Nanobody replacements at the surface of a TonB C-terminal domain

The target is a gammaproteobacterial protein containing a TonB C-terminal domain. Its site is a largely hydrophobic groove between a helix and an exposed β-strand edge. All structures and binding outcomes here are computational predictions, not experimental measurements.

Target sequence: MDNYLSRLHRHLSEHFKYPRRAKRRNIEGTPVVEFELDRNGKLISSNLSGSSDERLLDEAALAFIKESEPMPPVPDSMKGDRFSYTIPIRYELK

Starting nanobody: QVQLQESGGGLVQAGGSLRLSCAASGTIFGNNPVGWYRQAPGKEREFVATITYGGSTNYADSVKGRFTISRDNAKNTVYLQMNSLKPEDTAVYYCAVIVKGNLTLHYWGQGTQVTVSS

In silico complex, binder last:
């Protein structure tokens, strides 16, 4: 079954990119972003809830969430007007 | 209106017990792990316990032996039994659905307050 959380997760995974400046400089870290969506998948708010201590990665994480808009719309079967998420974004060089 | 609803919080004396519930509507849990997290005033949200669909559990060291997470798939509900409560357990307790993959997404409930007085 393909529920909304699976669709949202896939959508975010498809938009995820390692910033070139951070990759070139071998900068790694895991900023944590907290965000809220409305029923149409529009971003109500986002903020950095955990710093990676790397400005490039912190800024990239916030931009990633913003640039992933619009998110998939929330189905009628999920009730409510505000939907809260947290995502630790792991930037690792392999 | 909320897809995840925590309940069972309240005020309790140290040494007491509370049982938290996280009720899900629809299929929001799916086969995903569900966890409990807590956030005390002025602190970051911290992990408490998780349970997989198959029933495997994991606990933060600070709660091992005192807290038990359980899952009733028929009721779409996850529980946190909290025994031997201490003042440092005072926090807002949140349940979350955890979607793992290349990224890990947490979907949060509204939270329920637990206050442990000495």
């Amino acid at each position: 079954m393909d529920n909304y959380l699976s669709r949202l997760h896939r959508h975010l995974s498809e938009h995820f990119k390692y910033p070139r400046r951070a990759k070139r400089r071998n900068i790694e870290g895991t900023p944590v972003v907290e965000f809220e969506l409305d029923r149409n998948g529009k971003l109500i708010s986002s903020n950095l809830s955990g710093s990676s201590d790397e400005r490039l990665l912190d800024e990239a994480a916030l931009a990633f969430i913003k640039e992933s808009e619009p998110m998939p719309p929330v189905p009628d079967s999920m009730k409510g007007d505000r939907f809260s998420y947290t995502i630790p974004i792991r930037y690792e060089l392999k | 209106q909320v897809q995840l609803q925590e309940s069972g919080g309240g005020l309790v004396q140290a040494g007491g017990s509370l049982r938290l519930s996280c009720a899900a509507s629809g299929t929001i849990f799916g086969n995903n792990p569900v966890g409990w997290y807590r956030q005390a005033p002025g602190k970051e949200r911290e992990f408490v316990a998780t349970i997989t669909y198959g029933g495997s559990t994991n606990y933060a060291d600070s709660v091992k032996g005192r807290f038990t997470i359980s899952r009733d798939n028929a009721k779409n509900t996850v529980y946190l039994q909290m025994n031997s409560l201490k003042p440092e357990d005072t926090a807002v307790y949140y349940c979350a659905v955890i979607v793992k993959g290349n990224l890990t997404l947490h979907y949060w409930g509204q939270g329920t307050q637990v206050t442990v007085s000495s």

Numbering is sequential along each chain, without an antibody scheme. The target's helix carries Leu5, Leu8, His9 and Leu12, and its edge strand includes Phe83 to Pro88. The nanobody engages mainly through CDR3, with backbone hydrogen bonds from its His106 and framework Trp108 to target Thr86 and Ser84. All replacements are in the nanobody and are made on the baseline, the best design so far.

1. Lys100→Ala and Thr104→Ile alter CDR3 residues that graze target His9 and target Thr86 to Pro88, respectively. The design ranks worse. Both keep their light contacts, Ile104 also brushes target Arg90, and nanobody Leu105 gains target His9; none of this explains the decline.

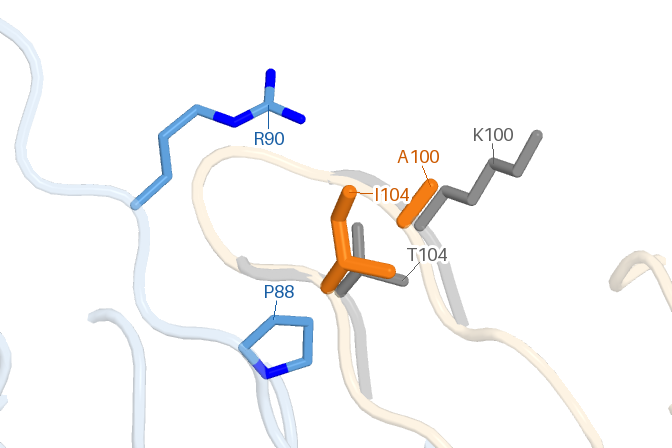
Thr104→Ile and Lys100→Ala near target Pro88 and Arg90, with old side chains gray, new ones orange and target residues blue. In every panel, a dashed line is a polar contact in that particular model; a bond that most other predictions lack is treated as absent in the text.

2. Gly30→Trp enlarges a CDR1 residue skimming target Asn3, while Tyr107→Gln removes a CDR3 ring lying against target Leu5, Phe83 and Tyr85. This ranks far worse, with no reliable placement of the nanobody. Lost aromatic packing or crowding in CDR1 could be responsible.

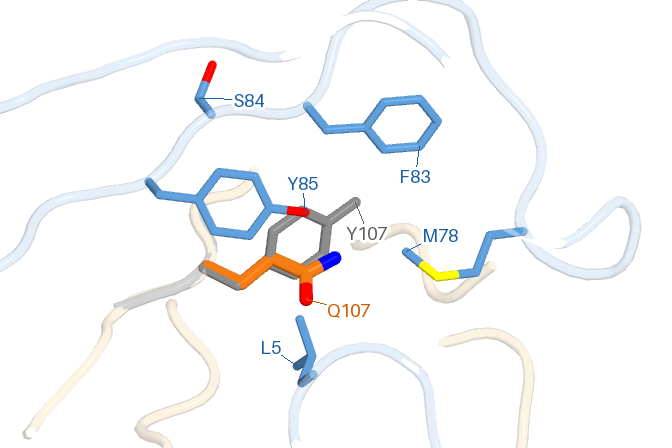
Tyr107→Gln, overlaid on the baseline pose, near target Leu5, Phe83 and Tyr85.

3. Ile28→Phe changes a CDR1 contact with target Leu5 and Met78, and accompanies Lys100→Thr and Leu103→Glu. Leu103 sits among target Leu12, Phe16, Phe64, Ile87 and Ile89, its backbone hydrogen-bonded to target His9. A weaker binder is expected, and its position is uncertain. A carboxylate in that greasy pocket is the likeliest cost, though it is not tested alone.

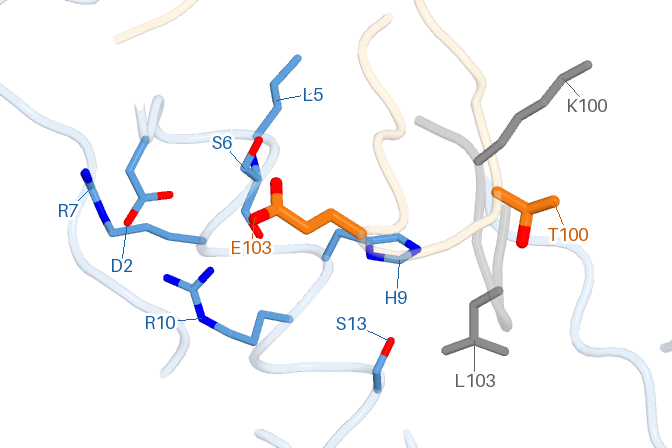
Leu103→Glu and Lys100→Thr, overlaid on the baseline pose, near target His9 and Ser13.

4. Leu105→Met acts on a CDR3 side chain nestled against target Leu8, Phe35 and Tyr85. It ranks worse. Methionine gains target His9 but loses Phe35, and nanobody His106 no longer rests against target Thr86. Branched leucine probably fills this recess better than a flexible, linear chain.

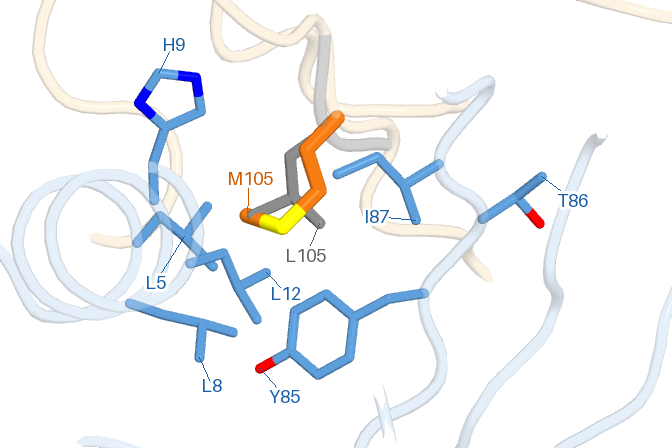
Leu105→Met among target Leu8, His9 and Tyr85.

5. Gly101→Ser, at a glancing contact with target His9, joins Leu105→Phe and Tyr107→Trp, which enlarge both residues flanking target Tyr85. The design is expected to bind much more weakly, and no dependable complex emerges. The larger rings may overfill the groove, or the loop may need glycine's flexibility.

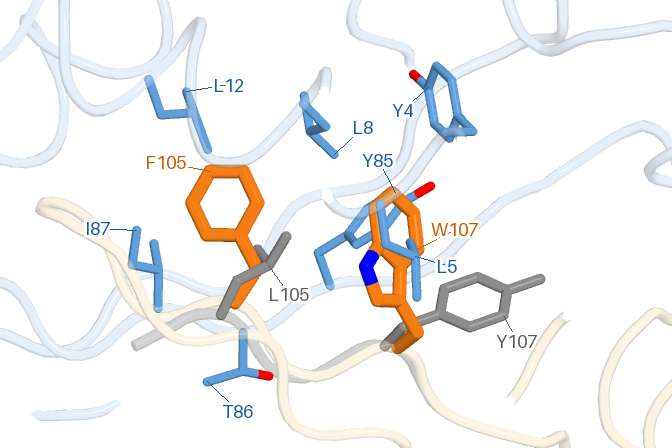
Leu105→Phe and Tyr107→Trp, overlaid on the baseline pose, near target Leu5, Leu8 and Tyr85.

6. Tyr107→Pro alone replaces the ring touching target Leu5, Phe83 and Tyr85. The ranking is far worse, and the binding mode is unresolved. Proline sacrifices the aromatic surface and probably distorts the backbone between the two nanobody residues that pair with the target strand.

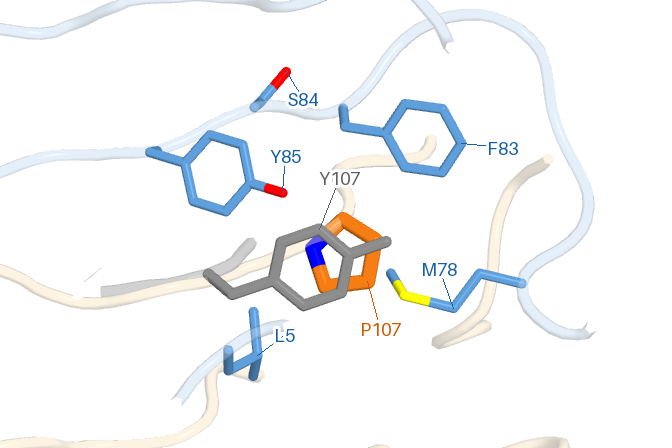
Tyr107→Pro, overlaid on the baseline pose, near target Leu5, Phe83 and Tyr85.

7. Gly30→Thr, beside target Asn3, comes with Leu103→Phe in the pocket by target Phe64 and Tyr107→Trp against target Phe83. This design ranks far worse and cannot be placed with confidence. Hydrophobicity may not suffice if the shape is unsuitable, but the individual effects are inseparable.

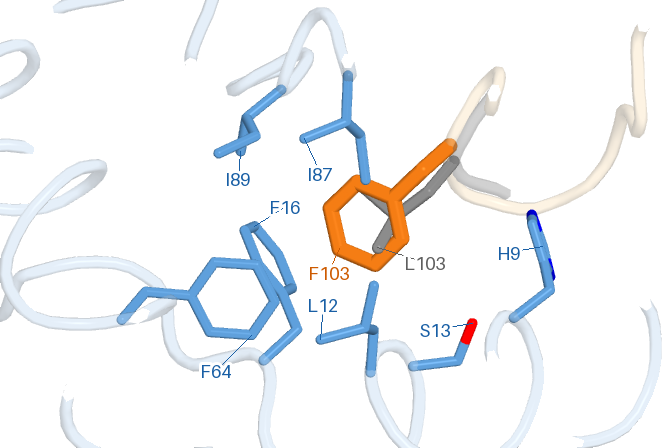
Leu103→Phe among target Leu12, Phe16, Phe64 and Ile87.

8. Val97→Ile enlarges a contact with target Leu5, Leu103→Lys changes the pocket residue, and His106→Lys alters the partner of target Thr86. A much weaker binder is expected, with no trustworthy pose. Burying lysine's charge among nonpolar side chains is a plausible cause.

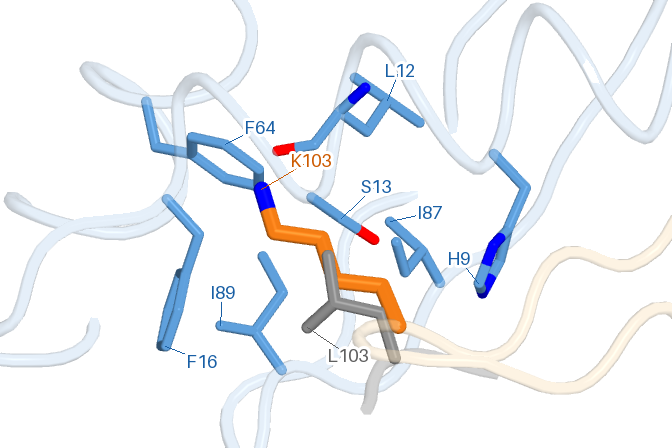
Leu103→Lys, overlaid on the baseline pose, among target Leu12, Phe64 and Ile87.

9. Ile28→Leu, against target Leu5 and Met78, is combined with Leu103→Gly and Leu105→Phe at the two leucines in the groove. The result ranks far worse and has no settled orientation. Glycine would leave the pocket empty, while phenylalanine may crowd the neighbouring recess.

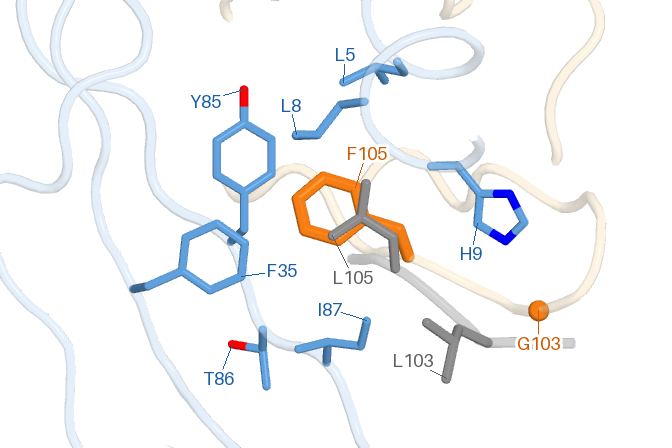
Leu105→Phe and Leu103→Gly, overlaid on the baseline pose, near target Leu8, Phe35 and Ile87.

10. Gly30→His lies by target Asn3, Val99→Ala trims a contact with target Leu5 and His9, and Thr104→Asp adds charge near target Pro88. The design ranks far worse, without a credible docking. Less contact with the helix could matter, as could losing glycine, a feature shared with designs 2 and 7.

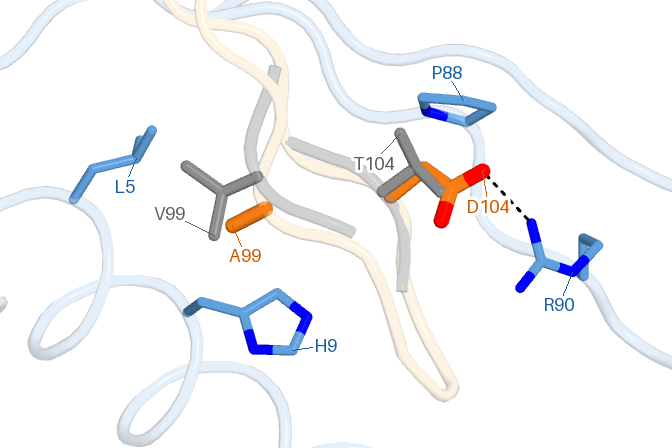
Val99→Ala and Thr104→Asp near target Leu5, His9, Pro88 and Arg90.

11. Ile28→Val shortens the contact with target Leu5 and Met78, while Asn102→Lys and Thr104→Ile change residues grazing target His9 and the strand. The ranking is essentially unchanged, so the baseline stays. Val28 loses Met78 and only skims Asn3 and Leu5, while Lys102 lightly reaches Ser13 and Phe16. Nanobody Leu105 gains target His9 and Leu103 loses target Ile89, so small effects may cancel.

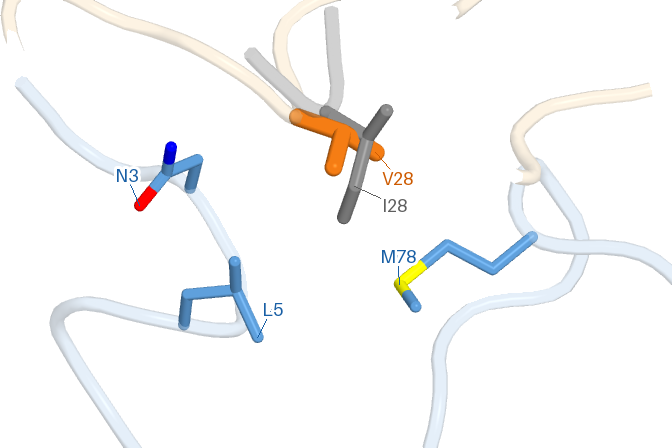
Ile28→Val near target Asn3, Leu5 and Met78.

12. Lys100→Glu and Asn102→Phe replace two CDR3 residues in faint contact with target His9. The design ranks better and becomes the baseline. Phe102 settles against target Phe16 and its backbone hydrogen-bonds to target Arg90, although nanobody His106 loses its packing against target Thr86. The aromatic contact is the likelier benefit, since Glu100 remains peripheral, but the two are not separated here.

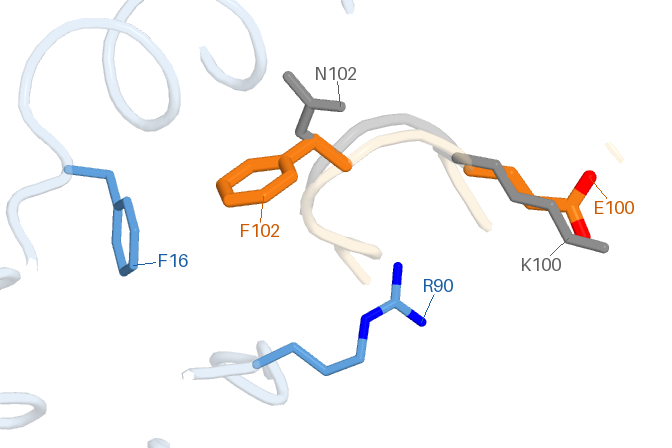
Asn102→Phe and Lys100→Glu with target Phe16 and Arg90.

13. Phe102→Trp enlarges the ring against target Phe16, and Leu105→Arg changes the residue touching target Leu8, Phe35, Tyr85 and now Ile87. Much weaker binding is expected, and the complex is poorly defined. Arginine's bulk and charge probably clash with the recess, obscuring any effect of tryptophan.

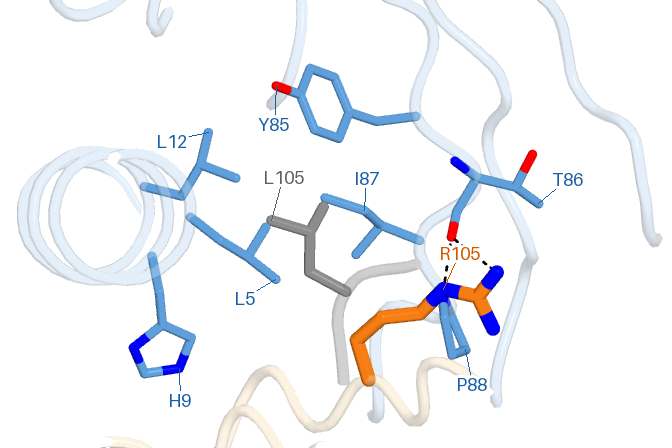
Leu105→Arg near target Leu12, Tyr85 and Ile87.

14. Phe29→Leu in CDR1 and Gly101→Ala in CDR3 affect residues that merely brush the target, the first at Asn3 and the second at His9 and Arg90. The design ranks far worse, with no convincing pose. Such slight contacts do not explain this; either residue may support its loop's shape.

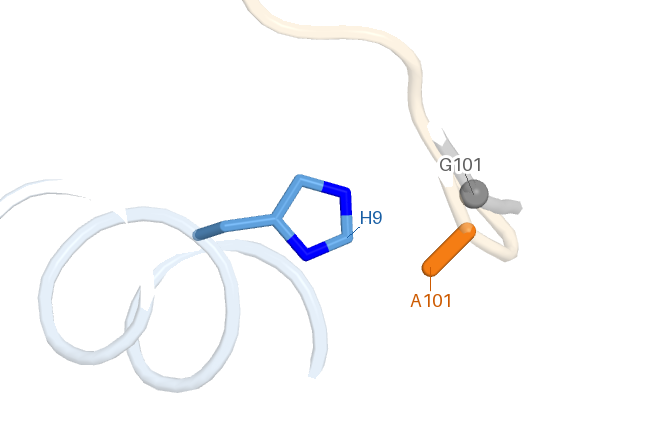
Gly101→Ala beside target His9.

15. Ile28→Leu, against target Leu5 and Met78, comes with Leu103→Met in the pocket and His106→Phe opposite target Thr86. A stronger binder is expected, and all three carry forward. Leu28 keeps the same contacts, and Met103 adds target Ser13 and Phe16. Phe106 retains the backbone pairing and lays its ring over target Thr86 and Pro88, plausibly improving nonpolar coverage of the strand.

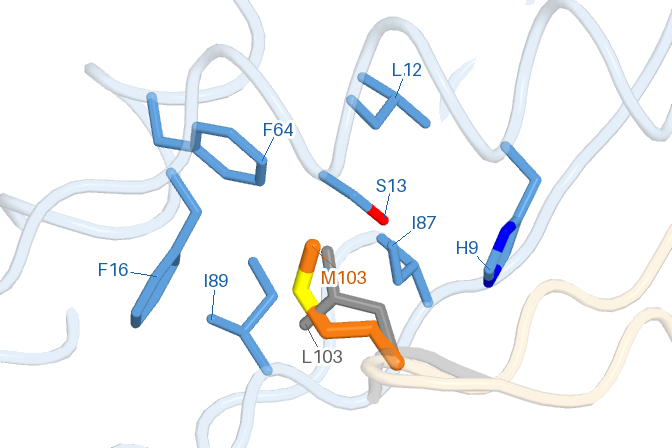
Leu103→Met among target Leu12, Ser13, Phe16 and Phe64.

16. Phe102→Tyr adds a hydroxyl to the ring against target Phe16, alongside Leu105→Arg in the recess by target Leu8 and Phe35. This ranks far worse and yields no reliable arrangement. Arginine is shared with design 13, which casts suspicion on it and leaves tyrosine unjudged.

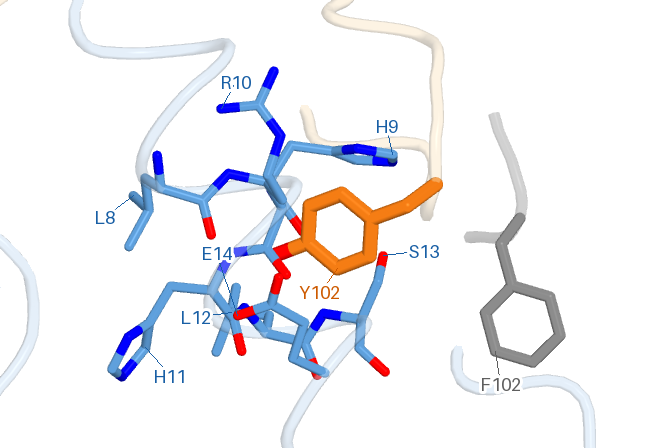
Phe102→Tyr, overlaid on the baseline pose, near target His9, Leu12 and Ser13.

17. Met103→Leu restores the original residue where methionine touches target Leu12, Ser13, Phe16, Phe64, Ile87 and Ile89. It ranks better and becomes the baseline. Leucine keeps these contacts except Ser13, and nanobody Gln3 loses a hydrogen bond to the backbone of target Lys79. Leucine's more rigid shape may suit the pocket, suggesting that design 15 owed its gain to Leu28, Phe106 or both.

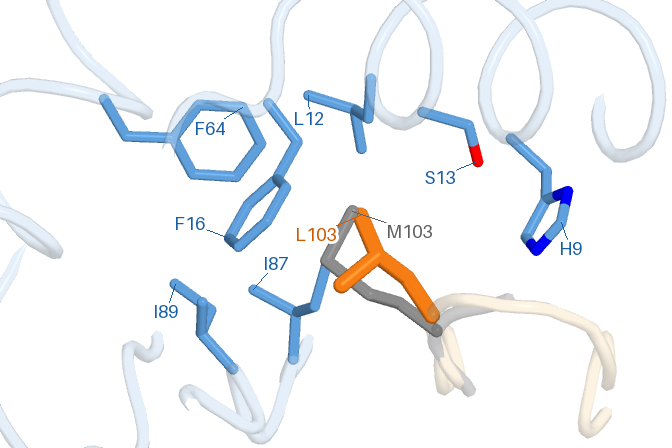
Met103→Leu among target Leu12, Phe16, Phe64 and Ile87.

18. Val99→Ser, against target Leu5 and His9, joins Leu103→Lys in the pocket and Thr104→Phe at the light contact with target Pro88. The design is expected to be a far weaker binder, and its placement is unreliable. As in design 8, buried lysine is suspect, and serine also gives up nonpolar surface.

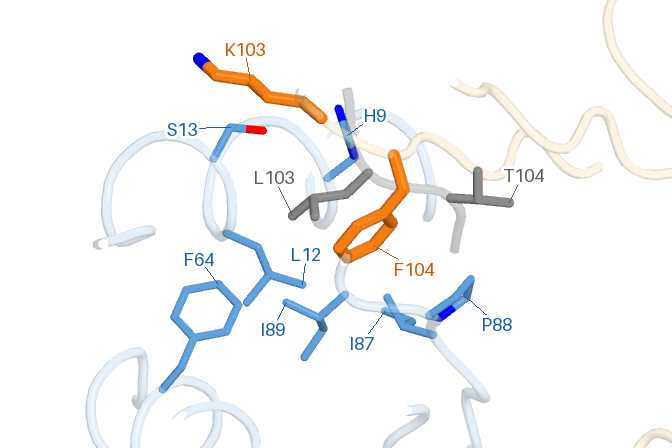
Leu103→Lys and Thr104→Phe, overlaid on the baseline pose, near target Leu12, Phe64 and Pro88.

19. Phe102→Gln alone exchanges the ring against target Phe16 for a polar side chain. It ranks worse. Glutamine only grazes target His9, Ser13, Phe16 and Arg90. Nanobody Gln3 also loses its hydrogen bond to target Ser77, and Trp108 its packing against target Ser84. This supports a real contribution from the ring in the model.

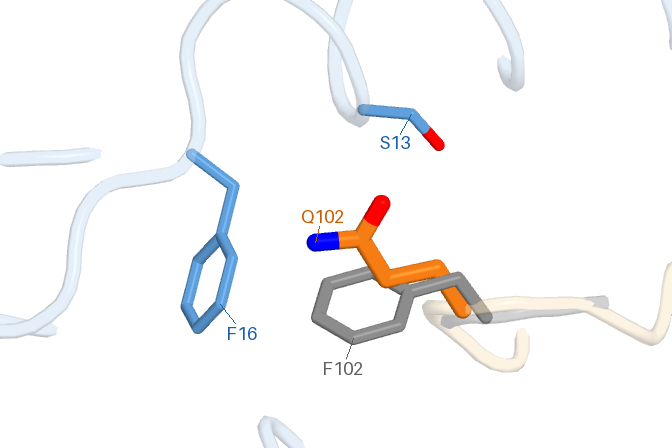
Phe102→Gln near target Ser13 and Phe16.

The best overall is design 17, which carries Ile28→Leu, Lys100→Glu, Asn102→Phe and His106→Phe. It ranks far better than the start, and its interface is predicted with confidence.

Final nanobody: QVQLQESGGGLVQAGGSLRLSCAASGTLFGNNPVGWYRQAPGKEREFVATITYGGSTNYADSVKGRFTISRDNAKNTVYLQMNSLKPEDTAVYYCAVIVEGFLTLFYWGQGTQVTVSS

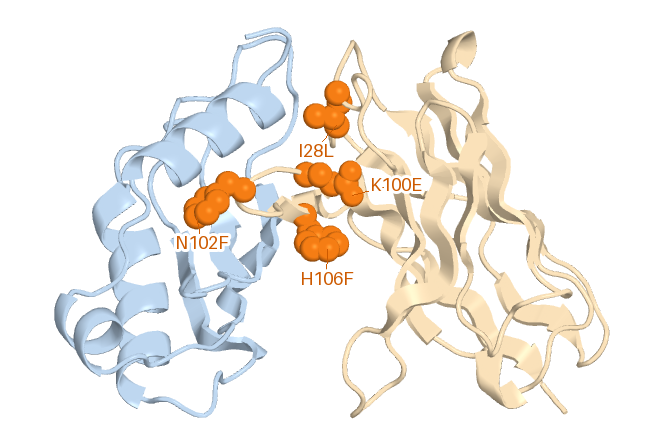
The final complex, with the target pale blue, the nanobody pale orange and side chains differing from the start as orange spheres.

The predictions favor a CDR3 that pairs with the target's edge strand through nanobody residues 106 and 108 while filling the groove with closely fitted hydrophobic side chains. Leucine is preferred at 103, in the pocket by target Leu12 and Phe64, and at 105, by target Leu8 and Phe35; even methionine ranks worse at either. Nanobody Tyr107 covers target Leu5, Phe83 and Tyr85, while Val97, Val99 and Leu28 meet the helix. At the rim, phenylalanine is favored at 102 against target Phe16 and, less certainly, at 106 over target Thr86 and Pro88.

The predictions argue against proline at 107 and, on evidence from combined replacements, against charge or large size changes at 103 and 105. Nanobody Phe29, Gly30 and Gly101 are also safest retained: despite their slight contacts, every design altering one ranks far worse, though none is tested alone.